# Mutating a minibinder against a cytoplasmic protein from Spirochaetes bacterium DG_61

Target sequence: MDFMWNLEKISVESYSGYKFHESPRAFTFGGKRYIVEEIIDRWYEGGLRSDAPIINYFRVLADDEREYLIRYDTYHDEWTMVIRRPRPGLKPD

Starting binder: DYDYLFDFFEDLIRARSITAEEAEEAIRILKEAVSILKKKSSKEALPFFIILKIALAKILNEAQKDREKFKEFRSEIIKLYLEIEDEIEKIRKQ

The predicted pose of the binder on its target:
């Protein structure tokens, strides 16, 4: 299988208020909006070095019945999705 | 050969909990993967270093939830995480 993992920018709607900025409610990917029905799992990275950002991970179930892994970079205020895509340059039409 | 890393990442990400035995095996796999990736071109290695760091962060979070269960592996987990961070930073500065 000729796939690779990418981090791709997404738009995320979180609950308003400081405490819920890290609780995704919906996200937009590929021009489609998905509603988060369940946060199945979460973890974080960072805090081991003062200059490294804290990244929050959420494995979510969306309203299309599929699971997605999304992450929030608390320093850059940026949401990305961990996604597997075919390697660049394979099978152009 | 990187195909085993896709399966490993999927299994680890989907796990609800990780036993001490599973963590020890995961650390062994990650160490070998880092050793191999350091010998590859930066362009080929970077996506894999990123997914390895994500997987290792999950193991570290499990280790912090149950400090006694992972007591023997905790410093090794941290060391490997920081090593991967250093490799990613080296590549991004090129």
């Amino acid at each position: 299988m000729d796939f690779m993992w990418n981090l791709e920018k997404i738009s995320v709607e979180s609950y308003s208020g400081y405490k819920f900025h890290e609780s995704p409610r919906a996200f937009t990917f590929g021009g489609k909006r998905y509603i988060v029905e369940e946060i199945i799992d979460r973890w974080y990275e960072g805090g081991l070095r003062s200059d490294a950002p804290i990244i929050n991970y959420f494995r979510v179930l969306a309203d299309d019945e599929r699971e997605y892994l999304i992450r929030y970079d608390t320093y850059h205020d940026e949401w990305t999705m961990v996604i597997r895509r075919p390697r660049p340059g394979l099978k152009p039409d | 050969d990187y195909d085993y890393l896709f399966d490993f990442f999927e299994d680890l990400i989907r796990a609800r909990s990780i036993t001490a035995e599973e963590a020890e095996e995961a650390i062994r796999i990650l160490k070998e993967a880092v050793s191999i990736l350091k010998k590859k071109s930066s362009k080929e290695a970077l996506p894999f270093f990123i997914i390895l760091k994500i997987a290792l962060a999950k193991i570290l979070n499990e280790a912090q939830k149950d400090r006694e269960k992972f007591k023997e592996f905790r410093s090794e987990i941290i060391k490997l995480y920081l090593e991967i961070e250093d490799e990613i930073e080296k590549i991004r500065k090129q």

Every structure and every change in binding described here comes from prediction, not from measurement.

## Trial 1: I54A

With I54A in helix 3, the binder is predicted to bind better than the starting design. The isoleucine rests against the target's Y57. Alanine keeps that contact with just a methyl group, and its backbone now forms a hydrogen bond with the target's W43. A shorter side chain may let the helix settle closer to the target's strands. Elsewhere, binder D3 meets target D2, while binder F6 loses target M4. The mutant becomes the parent sequence, the design on which further mutations are made.

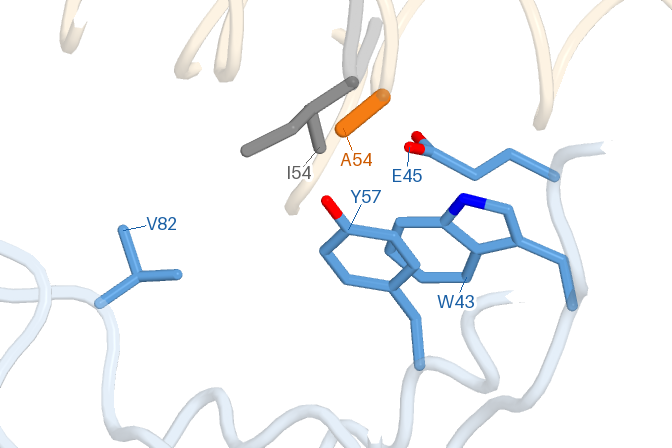
I54A beside target W43, E45, Y57 and V82, with the old side chain in gray, the new one in orange and the target's residues in blue. The close-ups each come from a single predicted structure, whose polar contacts are dashed; some don't hold up in repeat predictions, and the text doesn't count them.

## Trial 2: I51V

Changing I51 to valine, one turn back along helix 3, gives a design that is predicted to bind better. Isoleucine touches the target's W5 and V82, whereas valine, still branched and nonpolar but one carbon smaller, touches only W5. A lost contact does not itself explain a gain, though the site may have been a little crowded. The parent sequence now carries I51V/I54A.

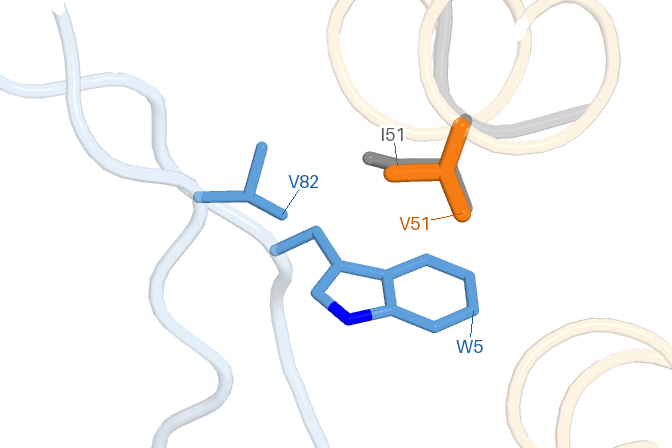
I51V with target residues W5 and V82.

## Trial 3: A54G

A54G leaves predicted binding about the same. Without a side chain, position 54 no longer reaches the target's Y57, but it keeps the backbone hydrogen bond to target W43 and adds one to target E45. These changes may offset each other. Since alanine and glycine both do well here, smallness seems to matter more than the contact with Y57. The parent sequence keeps alanine.

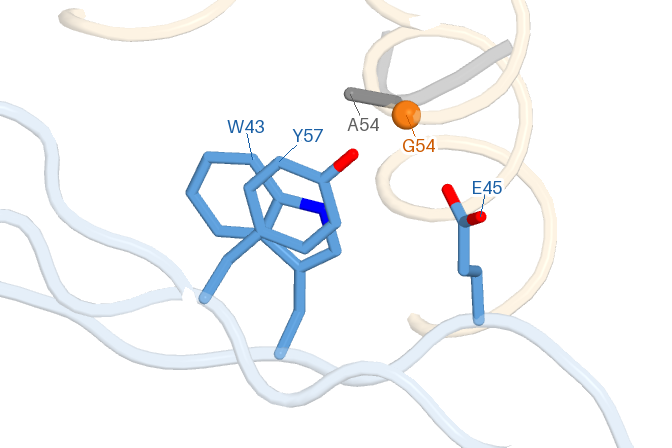
A54G among the target's W43, E45 and Y57.

## Trial 4: E44V

The E44V mutant, altered in helix 3, is predicted to bind about as well as the parent sequence. Glutamate forms a salt bridge with R87 in a target loop, while valine only grazes the target's M1. The bridge appears dispensable, perhaps because charged groups near water give up nearly as much hydration as they gain by pairing. E44 stays.

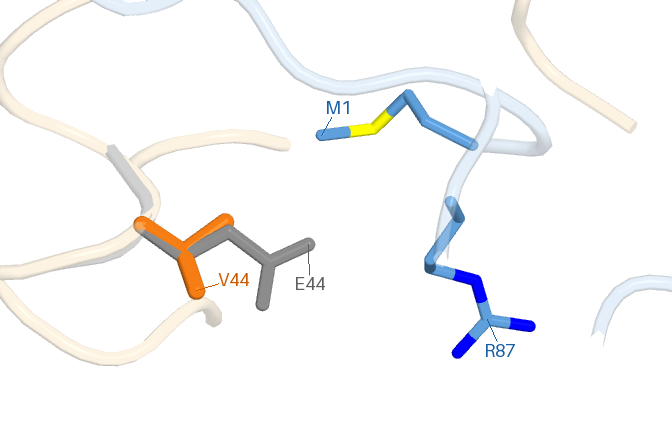
E44V shown with target M1 and R87.

## Trial 5: F48H

Histidine in place of F48, in helix 3, is predicted to bind worse. The phenylalanine ring lies against M1, F3, M4 and W5 at the target's N-terminus, a largely hydrophobic stretch. Histidine retains M4 and W5 but loses M1 and F3, and binder D3 and F6 also part from target F3. A smaller, more polar ring probably suits this patch less well, and the mutation is dropped.

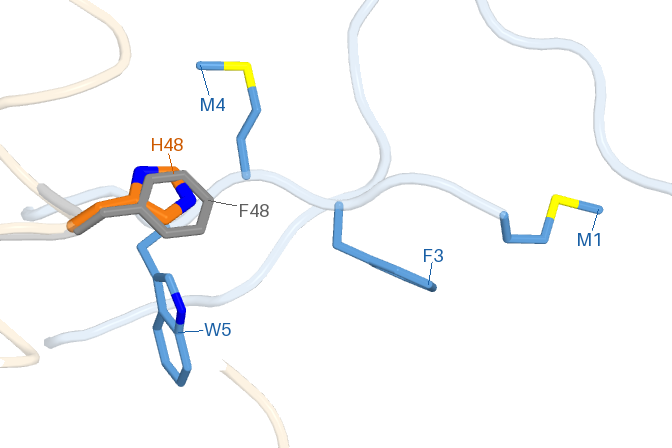
F48H next to M1, F3, M4 and W5 of the target.

## Trial 6: E44R

With E44R, the design is predicted to bind far worse. The salt bridge to target R87 disappears, and the arginine finds no lasting partner on the target. Losing the bridge cannot be the whole reason, because valine loses it at no evident cost. More likely, a positive charge is unwelcome near the positively charged R87. Binder D3 also loses its contacts with target D2 and F3. The parent sequence is unchanged.

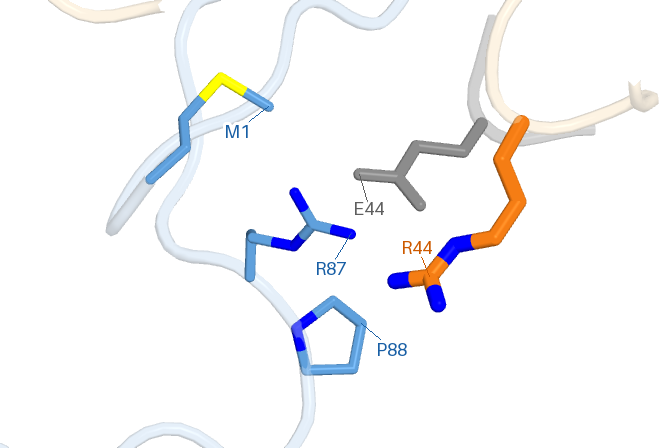
E44R with the target's M1, R87 and P88.

## Trial 7: L82F

Predicted binding is essentially unchanged by L82F in helix 4. Leucine and phenylalanine both lean on the target's loop residues L48 and R49. An arginine can serve such a contact through the nonpolar stem of its side chain. The loop seems to have room for the ring without rewarding its extra bulk, so leucine remains.

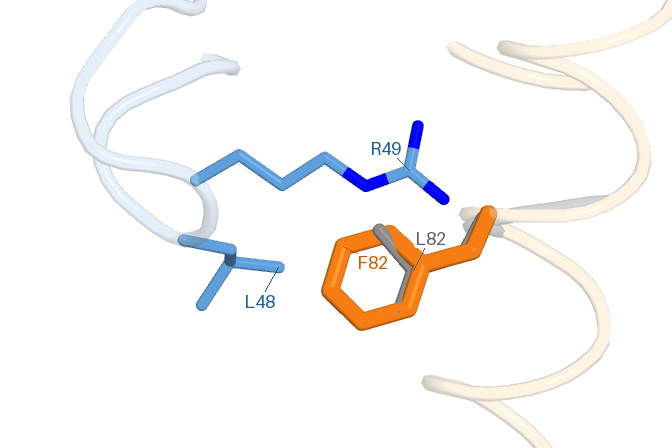
L82F alongside target L48 and R49.

## Trial 8: F6Y

F6Y, which adds a hydroxyl to a ring in helix 1, is predicted to bind far worse. Phenylalanine touches the target's M1, F3 and W5. Tyrosine keeps F3 and W5, trades M1 for R84, and forms hydrogen bonds with the backbone of target F3 and M4. Meanwhile, binder E10 loses target W5, and binder D3 loses its hydrogen bond to target D2.

New hydrogen bonds need not be a net gain. The hydroxyl may be costly to strip of water, or may push the target's N-terminus into a less favorable arrangement. Phenylalanine is retained.

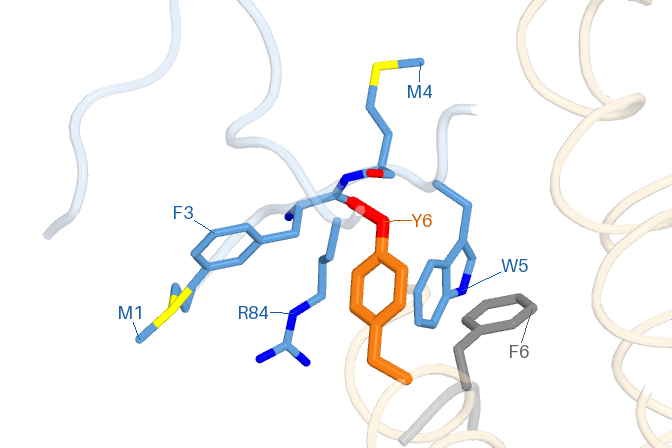
F6Y among target residues M1, F3, M4, W5 and R84.

## Trial 9: L37N

The L37N mutation in helix 2 yields a design predicted to bind far worse. Leucine only brushes the target's M1, and asparagine makes no persistent contact, too small a difference to explain the result. Binder D3 also slips from target D2 and F3. One possibility is that leucine supports the binder's own fold, which a polar residue less suited to helices would disturb. L37 stays in place.

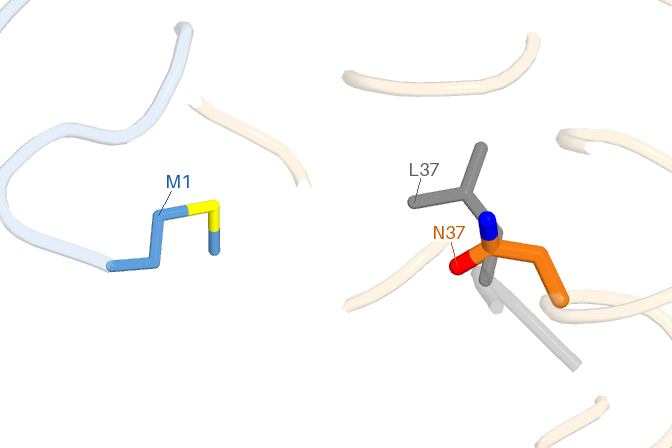
L37N near the target's M1.

## Trial 10: R14M

When methionine replaces R14 in helix 1, the binder is predicted to bind worse. In the parent sequence, position 14 makes a backbone hydrogen bond with the target's R59. Methionine merely rests against R59, and the backbone bond between binder I13 and that residue goes too. The side chain may help position this part of the helix, and its positive charge may suit the target's E67, with which it pairs in the starting design. Arginine is kept.

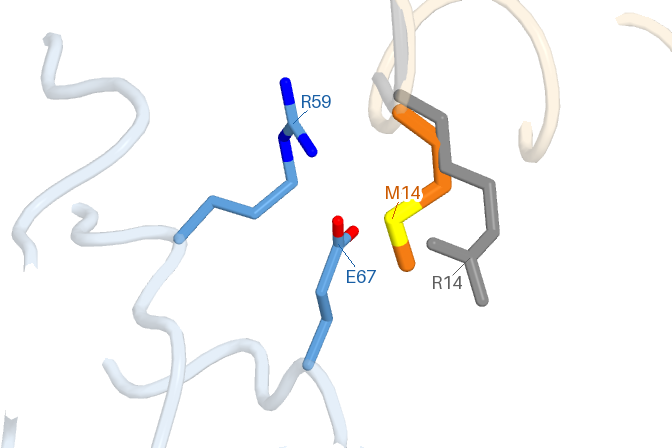
R14M with R59 and E67 of the target.

## Trial 11: D3E

D3E, early in helix 1, makes no appreciable difference to predicted binding. Aspartate touches the target's M1, D2 and F3 and forms a hydrogen bond with the backbone of D2, despite their shared negative charge. The longer glutamate gives up that bond and the M1 contact, stays near D2 and F3, and reaches target R84 for a salt bridge. This looks like an even exchange, and the parent sequence keeps D3.

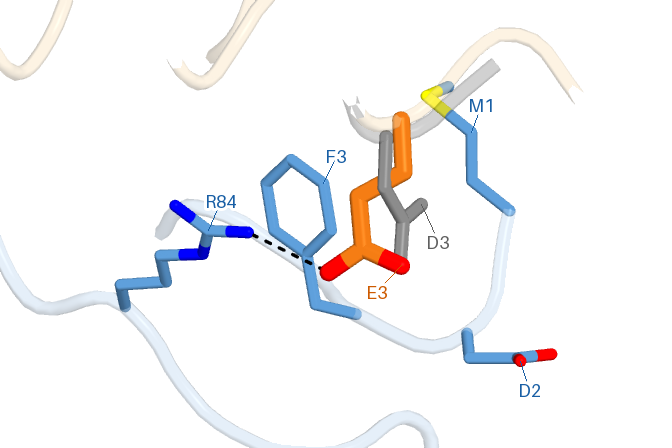
D3E beside target M1, D2, F3 and R84.

## Trial 12: N61I

Isoleucine at N61, in helix 3, is predicted to bind far worse. Both side chains lie against the target's W43 and Y44, but only asparagine can form a hydrogen bond with the backbone of Y44. Although aromatic neighbors might seem to invite a hydrophobic residue, isoleucine probably leaves a polar backbone group covered and unpaired. Its branched shape may also fit poorly. The mutation is not carried forward.

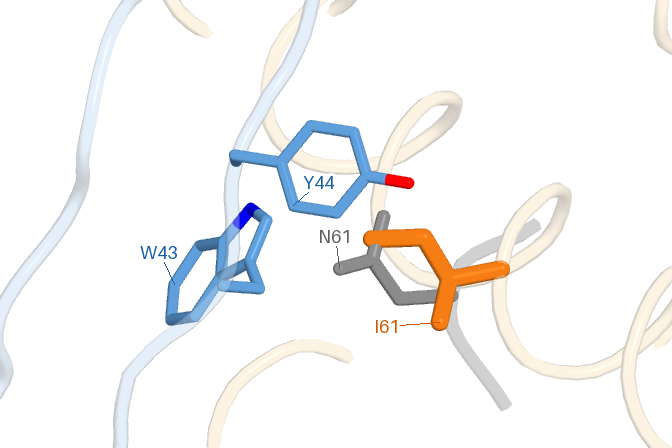
N61I against the target's W43 and Y44.

## Trial 13: F48T

The F48T design is predicted to bind far worse than the parent sequence. Threonine touches the target's W5 but no longer reaches M1, F3 or M4. Short and partly polar, it presumably leaves much of the ring's space empty. Gains elsewhere, including a hydrogen bond from binder R16 to the backbone of target I40, do not make up the loss. F48 remains.

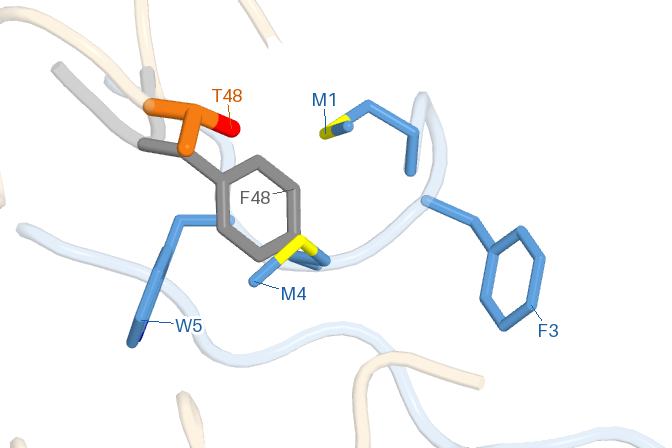
F48T with target residues M1, F3, M4 and W5.

## Trial 14: A57L

Enlarging the binder's A57 to leucine, in helix 3, produces a design predicted to bind far worse. Alanine sits against the target's E45, and leucine also reaches the target's Y57. In helix 4, however, binder Y81 loses its hydrogen bond to the backbone of target G46 while gaining one to E45, and binder L82 loses target L48. The added bulk probably wedges the surfaces out of their former fit, echoing the preference for a small residue at position 54. Alanine stays.

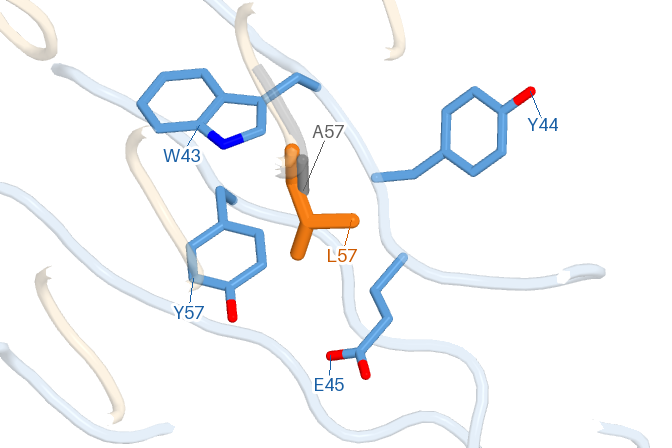
A57L amid the target's W43, Y44, E45 and Y57.

## Trial 15: D86G

With D86G in helix 4, the binder is predicted to bind about equally well. Aspartate forms a salt bridge with the target's R49, and glycine has no regular contact with the target. Binder E89 takes up a bridge to R49 instead, and binder E85 is also close by. These neighboring acids may make D86 redundant. With nothing gained, the parent sequence stands.

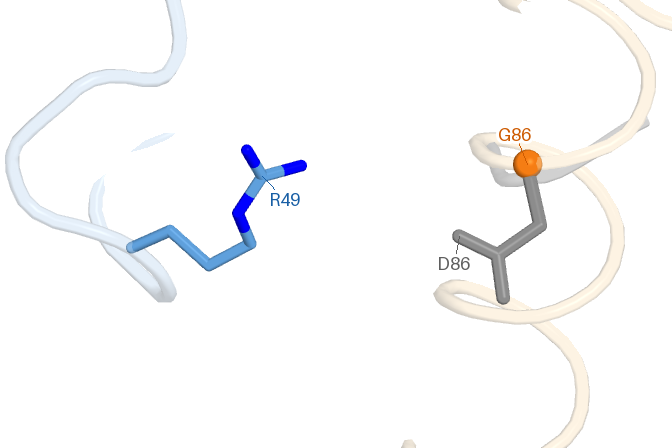
D86G next to target R49.

## Trial 16: Y81L

Y81L, also in helix 4, is predicted to bind far worse. Tyrosine lies against the target's E45 and L48 and makes a hydrogen bond to the backbone of target G46. Leucine preserves only the L48 contact. This site probably needs both the ring's reach and its hydroxyl, although a mutation that removes both cannot tell their contributions apart. Tyrosine is retained.

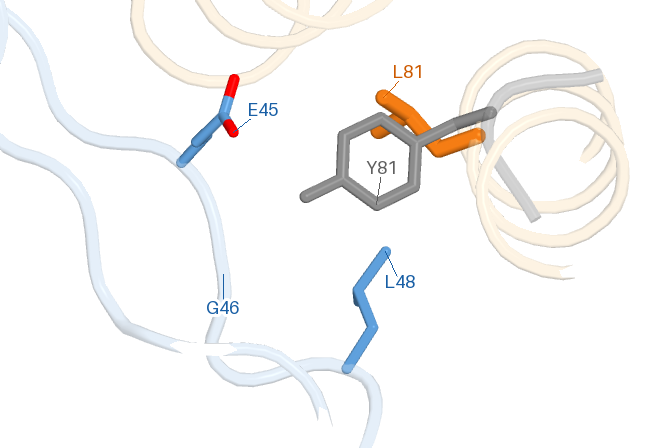
Y81L with E45, G46 and L48 of the target.

## Trial 17: F48L

A leucine at the binder's F48 is predicted to bind far worse. Like threonine, it keeps the target's W5 and loses M1, F3 and M4. Because leucine is strongly hydrophobic, polarity alone cannot account for the losses at this position. Reach and a broad, flat shape seem to count as well. The mutation is discarded.

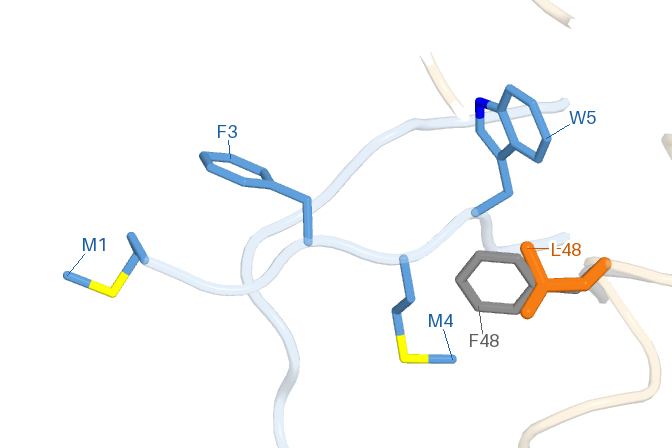
F48L facing target M1, F3, M4 and W5.

## Trial 18: F48M

The F48M mutant is predicted to bind worse. Methionine reaches the target's M4 and W5 but misses M1 and F3. Binder F6 also loses target M1, and binder K53 no longer lies against target E45. Across this position, histidine and methionine keep M4 and cost less than threonine and leucine, which lose it. That pattern suggests that coverage of the target's N-terminus is what matters. Phenylalanine stays.

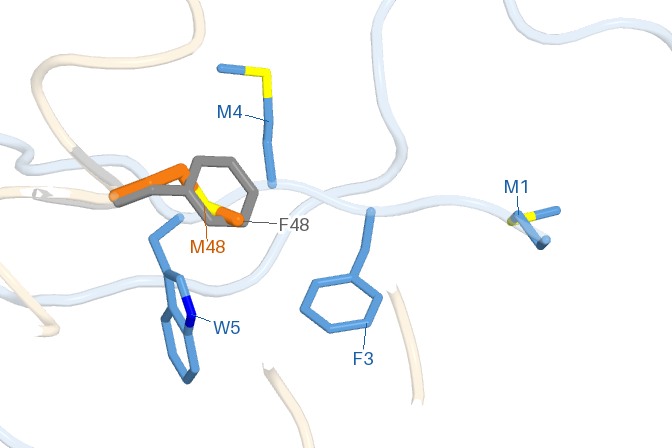
F48M beside the target's M1, F3, M4 and W5.

## The resulting design

The best design carries I51V/I54A and is predicted to bind far better than the starting binder, with a confidently modelled interface.

Final sequence: DYDYLFDFFEDLIRARSITAEEAEEAIRILKEAVSILKKKSSKEALPFFIVLKAALAKILNEAQKDREKFKEFRSEIIKLYLEIEDEIEKIRKQ

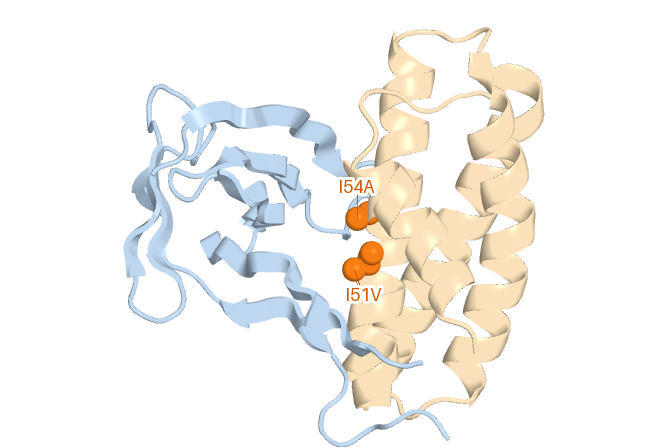
The whole final complex, with the target in pale blue, the binder in pale orange and the side chains changed by I51V/I54A as orange spheres.

## What this target wants from a binder

At the target's hydrophobic N-terminus, from M1 to W5, the predictions favor phenylalanine at binder positions 6 and 48. Tyrosine at 6 and every replacement tried at 48 weaken predicted binding. Leucine at 37 is also worth keeping, possibly for the binder's own fold.

Where helix 3 crosses the target's strands, they favor compact side chains: valine at 51 against target W5, alanine or glycine at 54 near target W43, and alanine at 57 against target E45. Extra bulk at these positions is best avoided, even when it adds a contact.

They also favor residues that pair with the target's backbone, binder N61 with target Y44 and binder Y81 with target G46, along with binder R14 near target R59. The purely hydrophobic replacements tried at these positions all fare worse.

The predictions are more permissive elsewhere, accepting either acid at binder position 3, leucine or phenylalanine at 82, and the loss of the salt bridge at either 44 or 86. Even so, they favor keeping arginine out of position 44, where the target presents its own R87.